Designing a minibinder against RsfS

The target is the ribosomal silencing factor RsfS from Actinomycetota. Its binding site here is a largely nonpolar surface formed by strands, helical segments and loops, with several acidic residues.

Target sequence: MSARLPGYTPEARDERTRRELNPLEQARETAALCQEKLATDVTILDMQGVCDFTDYFVIASGRNTRQTKAVYDEVAQVLKKDHALLPRSTAGVREGDWIVADFLDVVLHLFTPETRSFYRLEELWDDVPSVEVAAV

Starting binder, 90 residues: SEEEKERGIKNAKPLQKLADLFKAIKEKGGEKAKEIMNMVLEEMLRFIMLVAEPNEDVEEEKEKFREEIRKKMNEPGYEELRPVLESYLQ

Folding the sequences together gives this model.
Amino acid sequence: MSARLPGYTPEARDERTRRELNPLEQARETAALCQEKLATDVTILDMQGVCDFTDYFVIASGRNTRQTKAVYDEVAQVLKKDHALLPRSTAGVREGDWIVADFLDVVLHLFTPETRSFYRLEELWDDVPSVEVAAV
Amino acid sequence: SEEEKERGIKNAKPLQKLADLFKAIKEKGGEKAKEIMNMVLEEMLRFIMLVAEPNEDVEEEKEKFREEIRKKMNEPGYEELRPVLESYLQ
Repeated sequence: MSARLPGYTPEARDERTRRELNPLEQARETAALCQEKLATDVTILDMQGVCDFTDYFVIASGRNTRQTKAVYDEVAQVLKKDHALLPRSTAGVREGDWIVADFLDVVLHLFTPETRSFYRLEELWDDVPSVEVAAV
Repeated sequence: SEEEKERGIKNAKPLQKLADLFKAIKEKGGEKAKEIMNMVLEEMLRFIMLVAEPNEDVEEEKEKFREEIRKKMNEPGYEELRPVLESYLQ
């Protein structure tokens, strides 16, 4: 049962509506939102110490392009509403078989299983440390 | 579509080569290796965003990055990395 109550106006409580997430918190919330929309094989890769342009990849699979789009829409909507976070750029949202959303500190990858196997994205970064994703 | 599957197969090899380059450079270590590693990871993201769009032509981006690698290979300080960079360019 959710105890979260909307007891204030968004414009009056800027600190509460625009509370900044650190990059790890952002990655974990993104992964949790993917899981809530029934995405599978949700993985967080710790890109710190590997590159300078992002902190985390979040990678997840949707059963089909309708689900990948629904997952993306939920992540984007929640991050915008709760944290004022917008992607700097996106690709593939219209088609849905591979969606990439660059949120600066986190890059989200959403695949159908067929597309994920084609590119073998996990194998490209198999040496990169992962962050534990909560079991659902 | 069959066109999308063919493009996907064609594009998977460049990503695999970038991953191989990243791992080989990582094994070398050092400040210059870190610079190349950053270049490769940025290119991987750029390439991924291009291939995620079904109508994008990635050959121009692929050749642009190869030229960047050629330029780096010839800069002072990159001599130890040259064999790995040459292997990528094969």

Every structure and outcome below is a computed prediction, not a laboratory measurement. Each mutant is made from, and compared with, the incumbent, the best binder so far. Replacements are always in the binder.

1. Q: Binder E4, in helix 1, has no steady target contact. Would E4->T tighten or loosen the predicted grip on the target?

A: Neither, likely. T4 rests against target D97, and binder R7 gains a salt bridge to the same aspartate, but these contacts seem to add little. The incumbent stays.

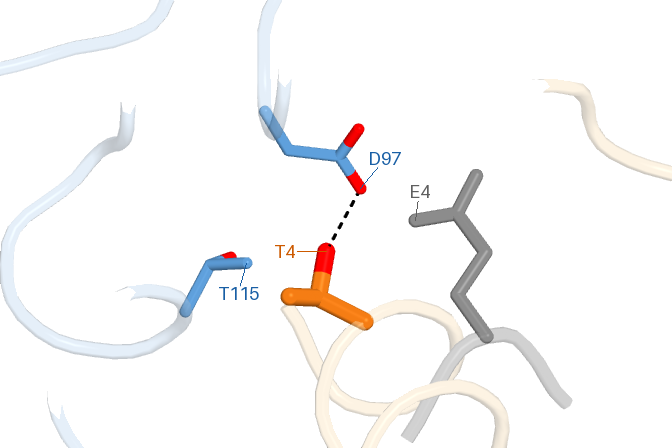
E4->T near target D97 and T115, with the old binder laid onto the new pose, the old side chain gray, the new one orange and target residues blue. Dashes in these pictures mark polar contacts in a single prediction; a bond that most other predictions lack is treated as absent in the text.

2. Q: At the same unengaged glutamate, how would you categorise E4->K: affinity-enhancing, affinity-reducing or affinity-neutral?

A: Affinity-neutral, by prediction. K4 forms a salt bridge with target D97, but such pairs often gain little when water competes for the charges. E4 remains.

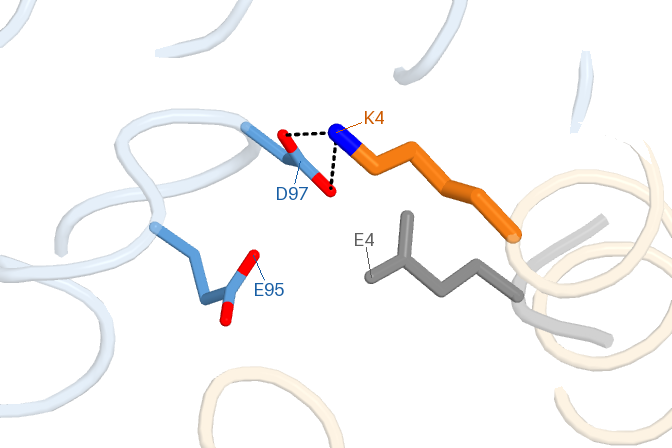
E4->K with target E95 and D97.

3. Q: Binder L41, in helix 2, lies against target loop residues V50, C51 and F53. Is L41->A harmful or helpful to the modelled complex?

A: Helpful, by a large margin. A41 only grazes those residues and target W125. Meanwhile, binder L15 gains contact with target L124, and binder K23 and K26 make new contacts with target D126. Removing bulk may let helix 1 settle more closely. This mutant becomes the incumbent.

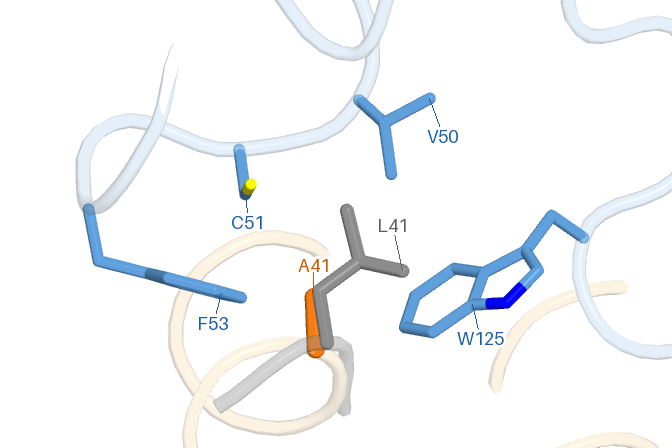
L41->A with target V50, C51, F53 and W125.

4. Q: Binder L45, in helix 2, contacts target F53. Were the binder to carry L45->V, how would it fare?

A: Likely far worse than the incumbent. V45 touches target F53 and F57, but the recently gained contacts with target L124 and D126 disappear. The shorter, beta-branched valine may seat the helices differently. L45 stays.

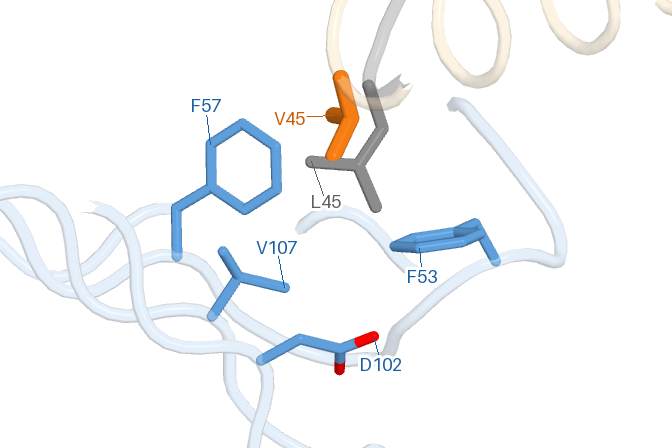
L45->V with target F53, F57, D102 and V107.

5. Q: Binder M49, in helix 2, covers target strand residues S89, T90, A91 and V100, while binder E68, in helix 3, has no steady target contact. Would M49->F/E68->K tighten or loosen the predicted grip?

A: Tighten it. F49 keeps those partners and adds target D102, while K68 stays off the interface. A broad ring plausibly covers the strands better, though neither replacement is tested alone. Both carry forward.

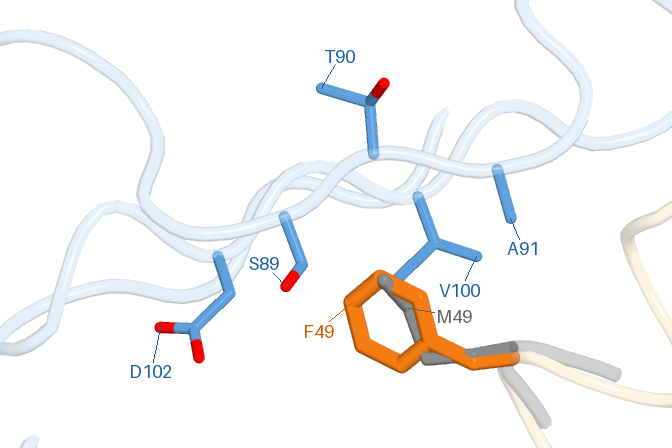
M49->F with target S89, T90, A91, V100 and D102.

6. Q: Binder F22, in helix 1, meets target V50, and binder E42, in helix 2, meets target F53. Is F22->D/E42->S affinity-enhancing, affinity-reducing or affinity-neutral?

A: Affinity-reducing, as modelled. D22 hardly reaches target V50, and S42 has no steady partner. Less cover for these nonpolar loop residues is a likely cause, but the blame cannot be divided. Neither replacement is kept.

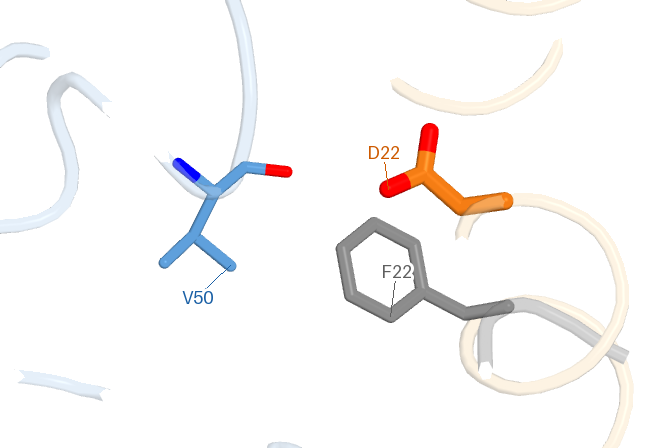
F22->D with target V50.

7. Q: Binder A19, in helix 1, sits against target L124. Is A19->V harmful or helpful to the modelled complex?

A: Very harmful. The binder shifts, V19 meets target W125 instead, and binder M44 loses its contact with that tryptophan. There seems to be little room for more than a methyl group, and A19 stays.

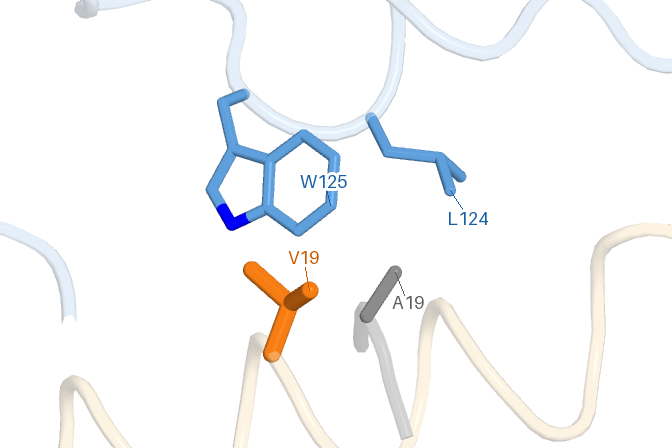
A19->V with target L124 and W125.

8. Q: Binder N38, in helix 2, touches target D52 and hydrogen-bonds to its backbone. How would a binder carrying N38->A fare?

A: Likely far worse than the incumbent. A38 merely brushes target D52. Its methyl group cannot hydrogen-bond, which probably costs an anchor on this loop. N38 is retained.

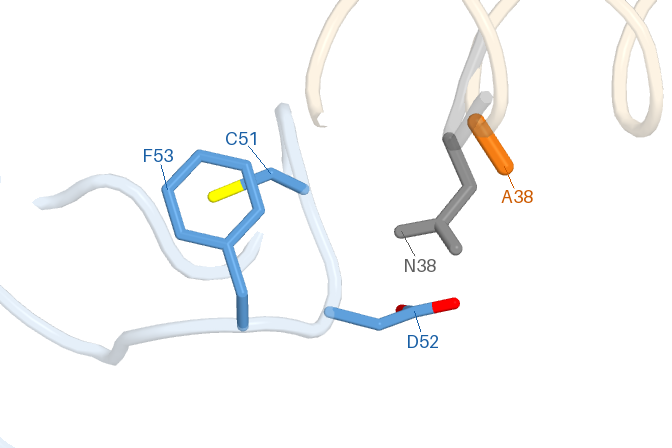
N38->A with target C51, D52 and F53.

9. Q: Binder K5, in helix 1, just grazes target F118. Would K5->L tighten or loosen the predicted grip?

A: Neither, likely. The leucine finds no steady target contact, so its nonpolar surface apparently goes unused. The incumbent stands.

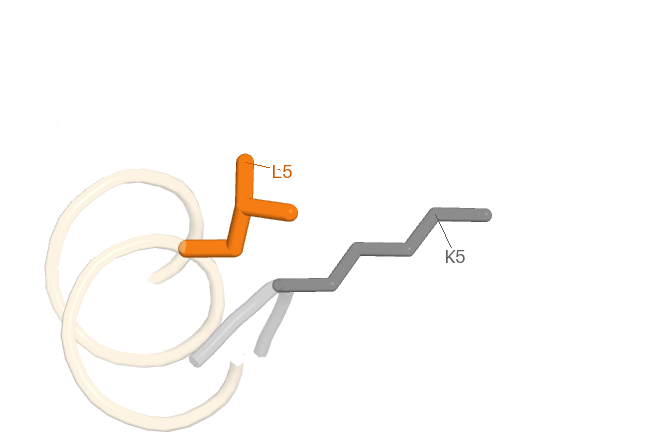
K5->L, with no target residue close enough to draw.

10. Q: Binder E53, in the loop after helix 2, touches target A91 and hydrogen-bonds to the backbone of target G92. Categorise E53->T: affinity-enhancing, affinity-reducing or affinity-neutral?

A: Affinity-reducing, by prediction. T53 only skims target A91, and the hydrogen bond is gone, perhaps because threonine lacks the reach. E53 stays.

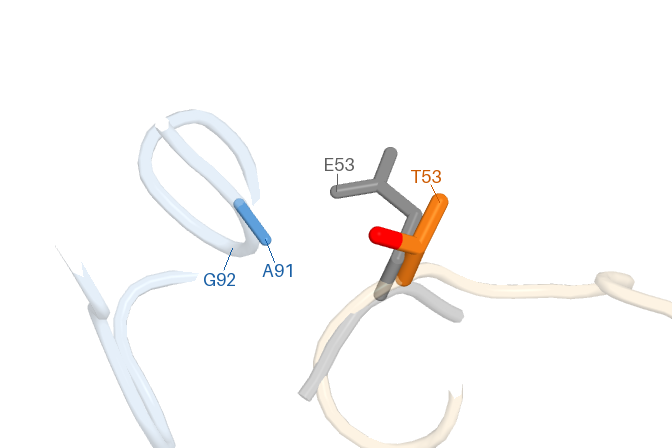
E53->T with target A91 and G92.

11. Q: Binder P14, in helix 1, makes no steady target contact. Is P14->E harmful or helpful to the modelled complex?

A: Helpful. E14 has no steady contact either, but binder L45 now reaches target V107, and binder A52 reaches target A91. The effect is probably indirect: proline interrupts helical hydrogen bonding, so replacing it may steady the fold. This mutant becomes the incumbent.

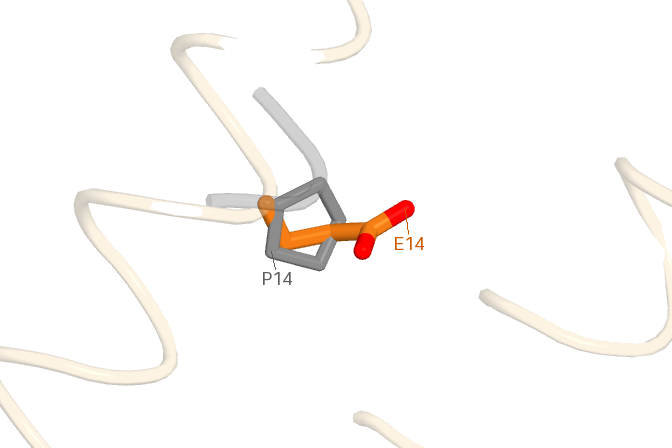
P14->E, with no target residue near enough to show.

12. Q: Binder L15, in helix 1, nestles against target Y119 and L124. Were the binder to carry L15->W, how would it fare?

A: Likely far worse than the incumbent. W15 meets target W98, Y119 and L121, but the binder shifts, and its F22 and N38 no longer rest against target V50 and D52, respectively. The large ring appears to lever the binder out of place. L15 remains.

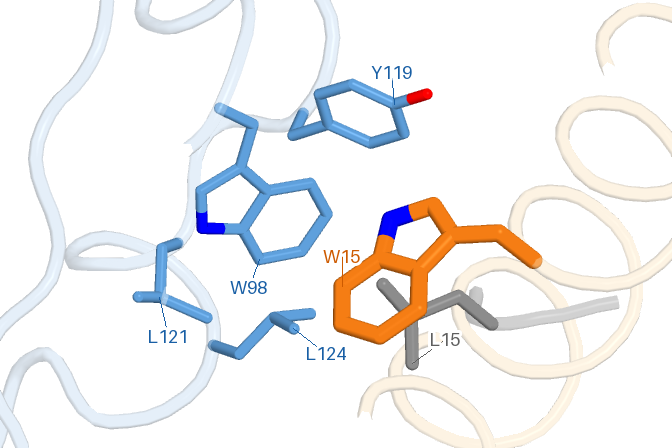
L15->W with target W98, Y119, L121 and L124.

13. Q: Binder F49 spans target S89, T90, A91, V100 and D102. Would F49->Q tighten or loosen the predicted grip?

A: Loosen it greatly. Q49 hydrogen-bonds to target S89 and touches target A91, but gives up the other partners, and binder I48 loses target V100. A polar bond seems a poor substitute for broad nonpolar cover. F49 stays.

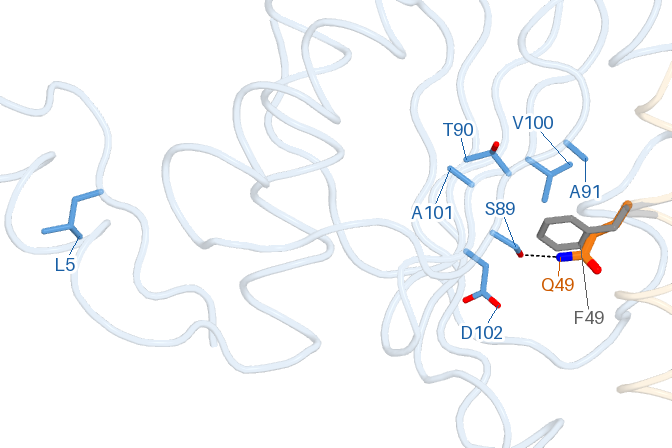
F49->Q with target residues including S89, T90, A91, V100 and D102.

14. Q: Binder L45 contacts target F53 and V107, and binder F49 covers the strands around target A91. Is L45->E/F49->P affinity-enhancing, affinity-reducing or affinity-neutral?

A: Strongly affinity-reducing, as computed. E45 keeps only target F53, P49 scarcely meets target A91, and binder N38 loses its hold on target D52. A charge against nonpolar surface, a proline within helix 2 and the missing ring could each contribute. The incumbent is unchanged.

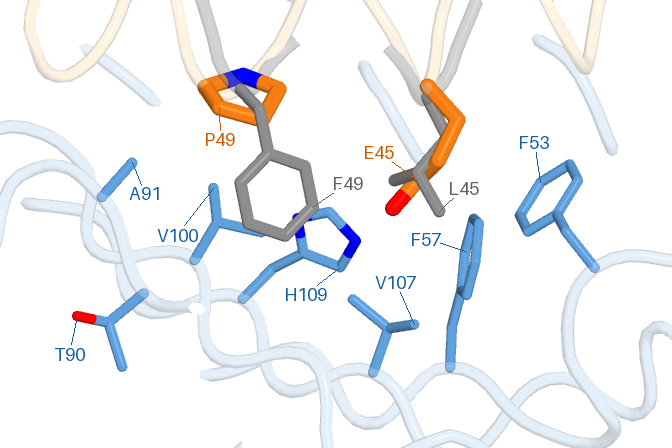
L45->E/F49->P with target residues including F53, A91, V100 and V107.

15. Q: Binder M44, in helix 2, leans on target L124 and W125, while binder F49 lies across the target's strands. Is M44->E/F49->T harmful or helpful to the modelled complex?

A: Very harmful. E44 only brushes target W125, and T49 makes faint contact with target A91 and V100. Both patches lose nonpolar cover, which probably explains the drop, though their shares are unknown. Neither replacement carries forward.

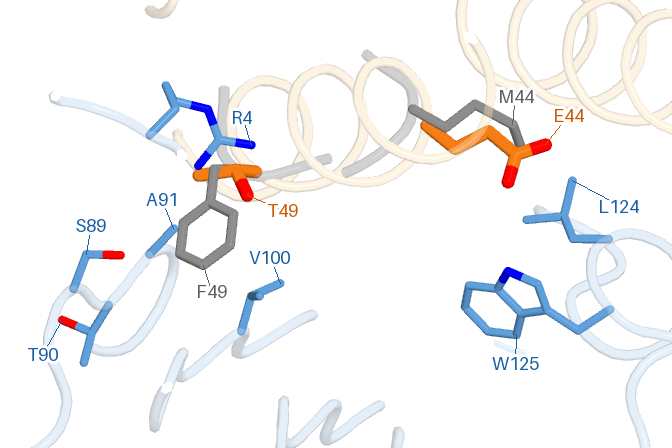
M44->E/F49->T with target residues including A91, V100, L124 and W125.

16. Q: Binder V51, in helix 2, touches target W98 and Y119. How would a binder carrying V51->F fare?

A: Likely on par with the incumbent. F51 keeps both partners. Among other changes, binder N11 gains a hydrogen bond to target Y119, while binder L45 loses target V107 and binder E4 approaches the like charge of target D97. Gains and losses may cancel, and V51 stays.

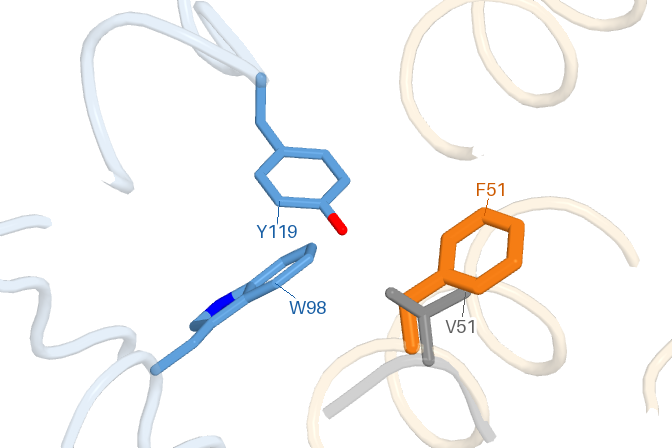
V51->F with target W98 and Y119.

17. Q: Binder E53 engages target A91 and the backbone of target G92. Would E53->R tighten or loosen the predicted grip?

A: Loosen it. R53 still touches target A91 but hydrogen-bonds to the backbone of target T90 instead. Threonine also loses the bond to target G92, suggesting that this particular link matters. E53 is retained.

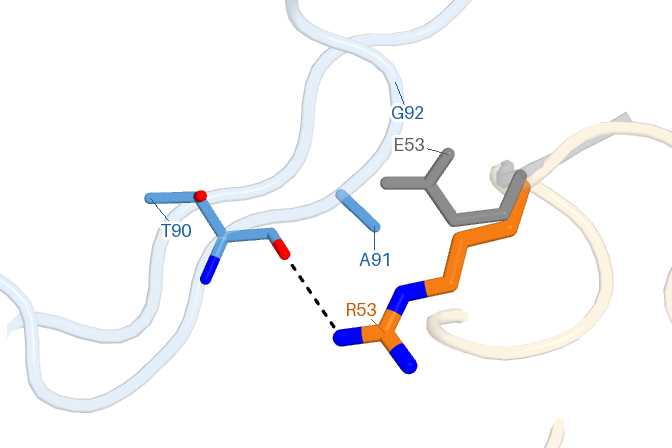
E53->R with target T90, A91 and G92.

18. Q: Binder L45 rests on target F53 and V107. Categorise L45->W: affinity-enhancing, affinity-reducing or affinity-neutral?

A: Strongly affinity-reducing, by prediction. W45 adds target F57 and D102, but binder F49 loses that aspartate and binder N38 lets go of target D52. The ring seems to win contacts at its neighbours' expense. L45 stays.

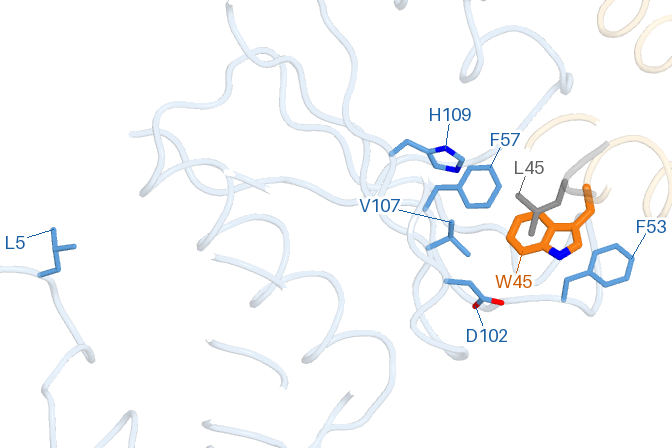
L45->W with target residues including F53, F57, D102 and V107.

The best design overall is mutant 11, which carries P14->E/L41->A/M49->F/E68->K. It is predicted to be far better than the start, and its interface is modelled with confidence.

Final binder: SEEEKERGIKNAKELQKLADLFKAIKEKGGEKAKEIMNMVAEEMLRFIFLVAEPNEDVEEEKEKFREKIRKKMNEPGYEELRPVLESYLQ

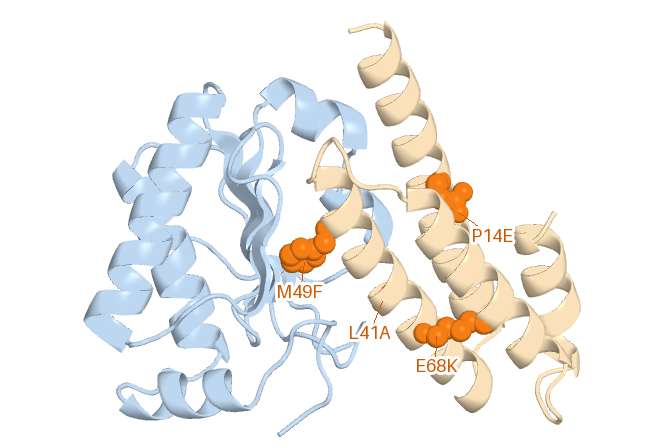
The whole final complex, with the target pale blue, the binder pale orange and side chains that differ from the start as orange spheres.

What this target wants from a binder

The predictions favor two helices bearing nonpolar side chains of closely matched size. On binder helix 2, they favor a small alanine at 41, leucine at 45 against target F53 and V107, and phenylalanine at 49 across the target's strands. On helix 1, they favor leucine at 15 and alanine at 19, beside target L124. Binder F22, E42, M44 and I48 also line the interface, although no mutant isolates their contributions.

The favored polar anchors are binder N38 and E53, which hydrogen-bond to the target backbone at D52 and G92. Away from the interface, glutamate is preferred to proline at binder position 14. Positions 4, 5 and 51 tolerate the replacements tried without clear benefit.

The predictions argue against extra bulk at binder positions 15, 19, 41 and 45, against shortening 45 to valine, against polar side chains on the nonpolar patches, and against giving up either anchor.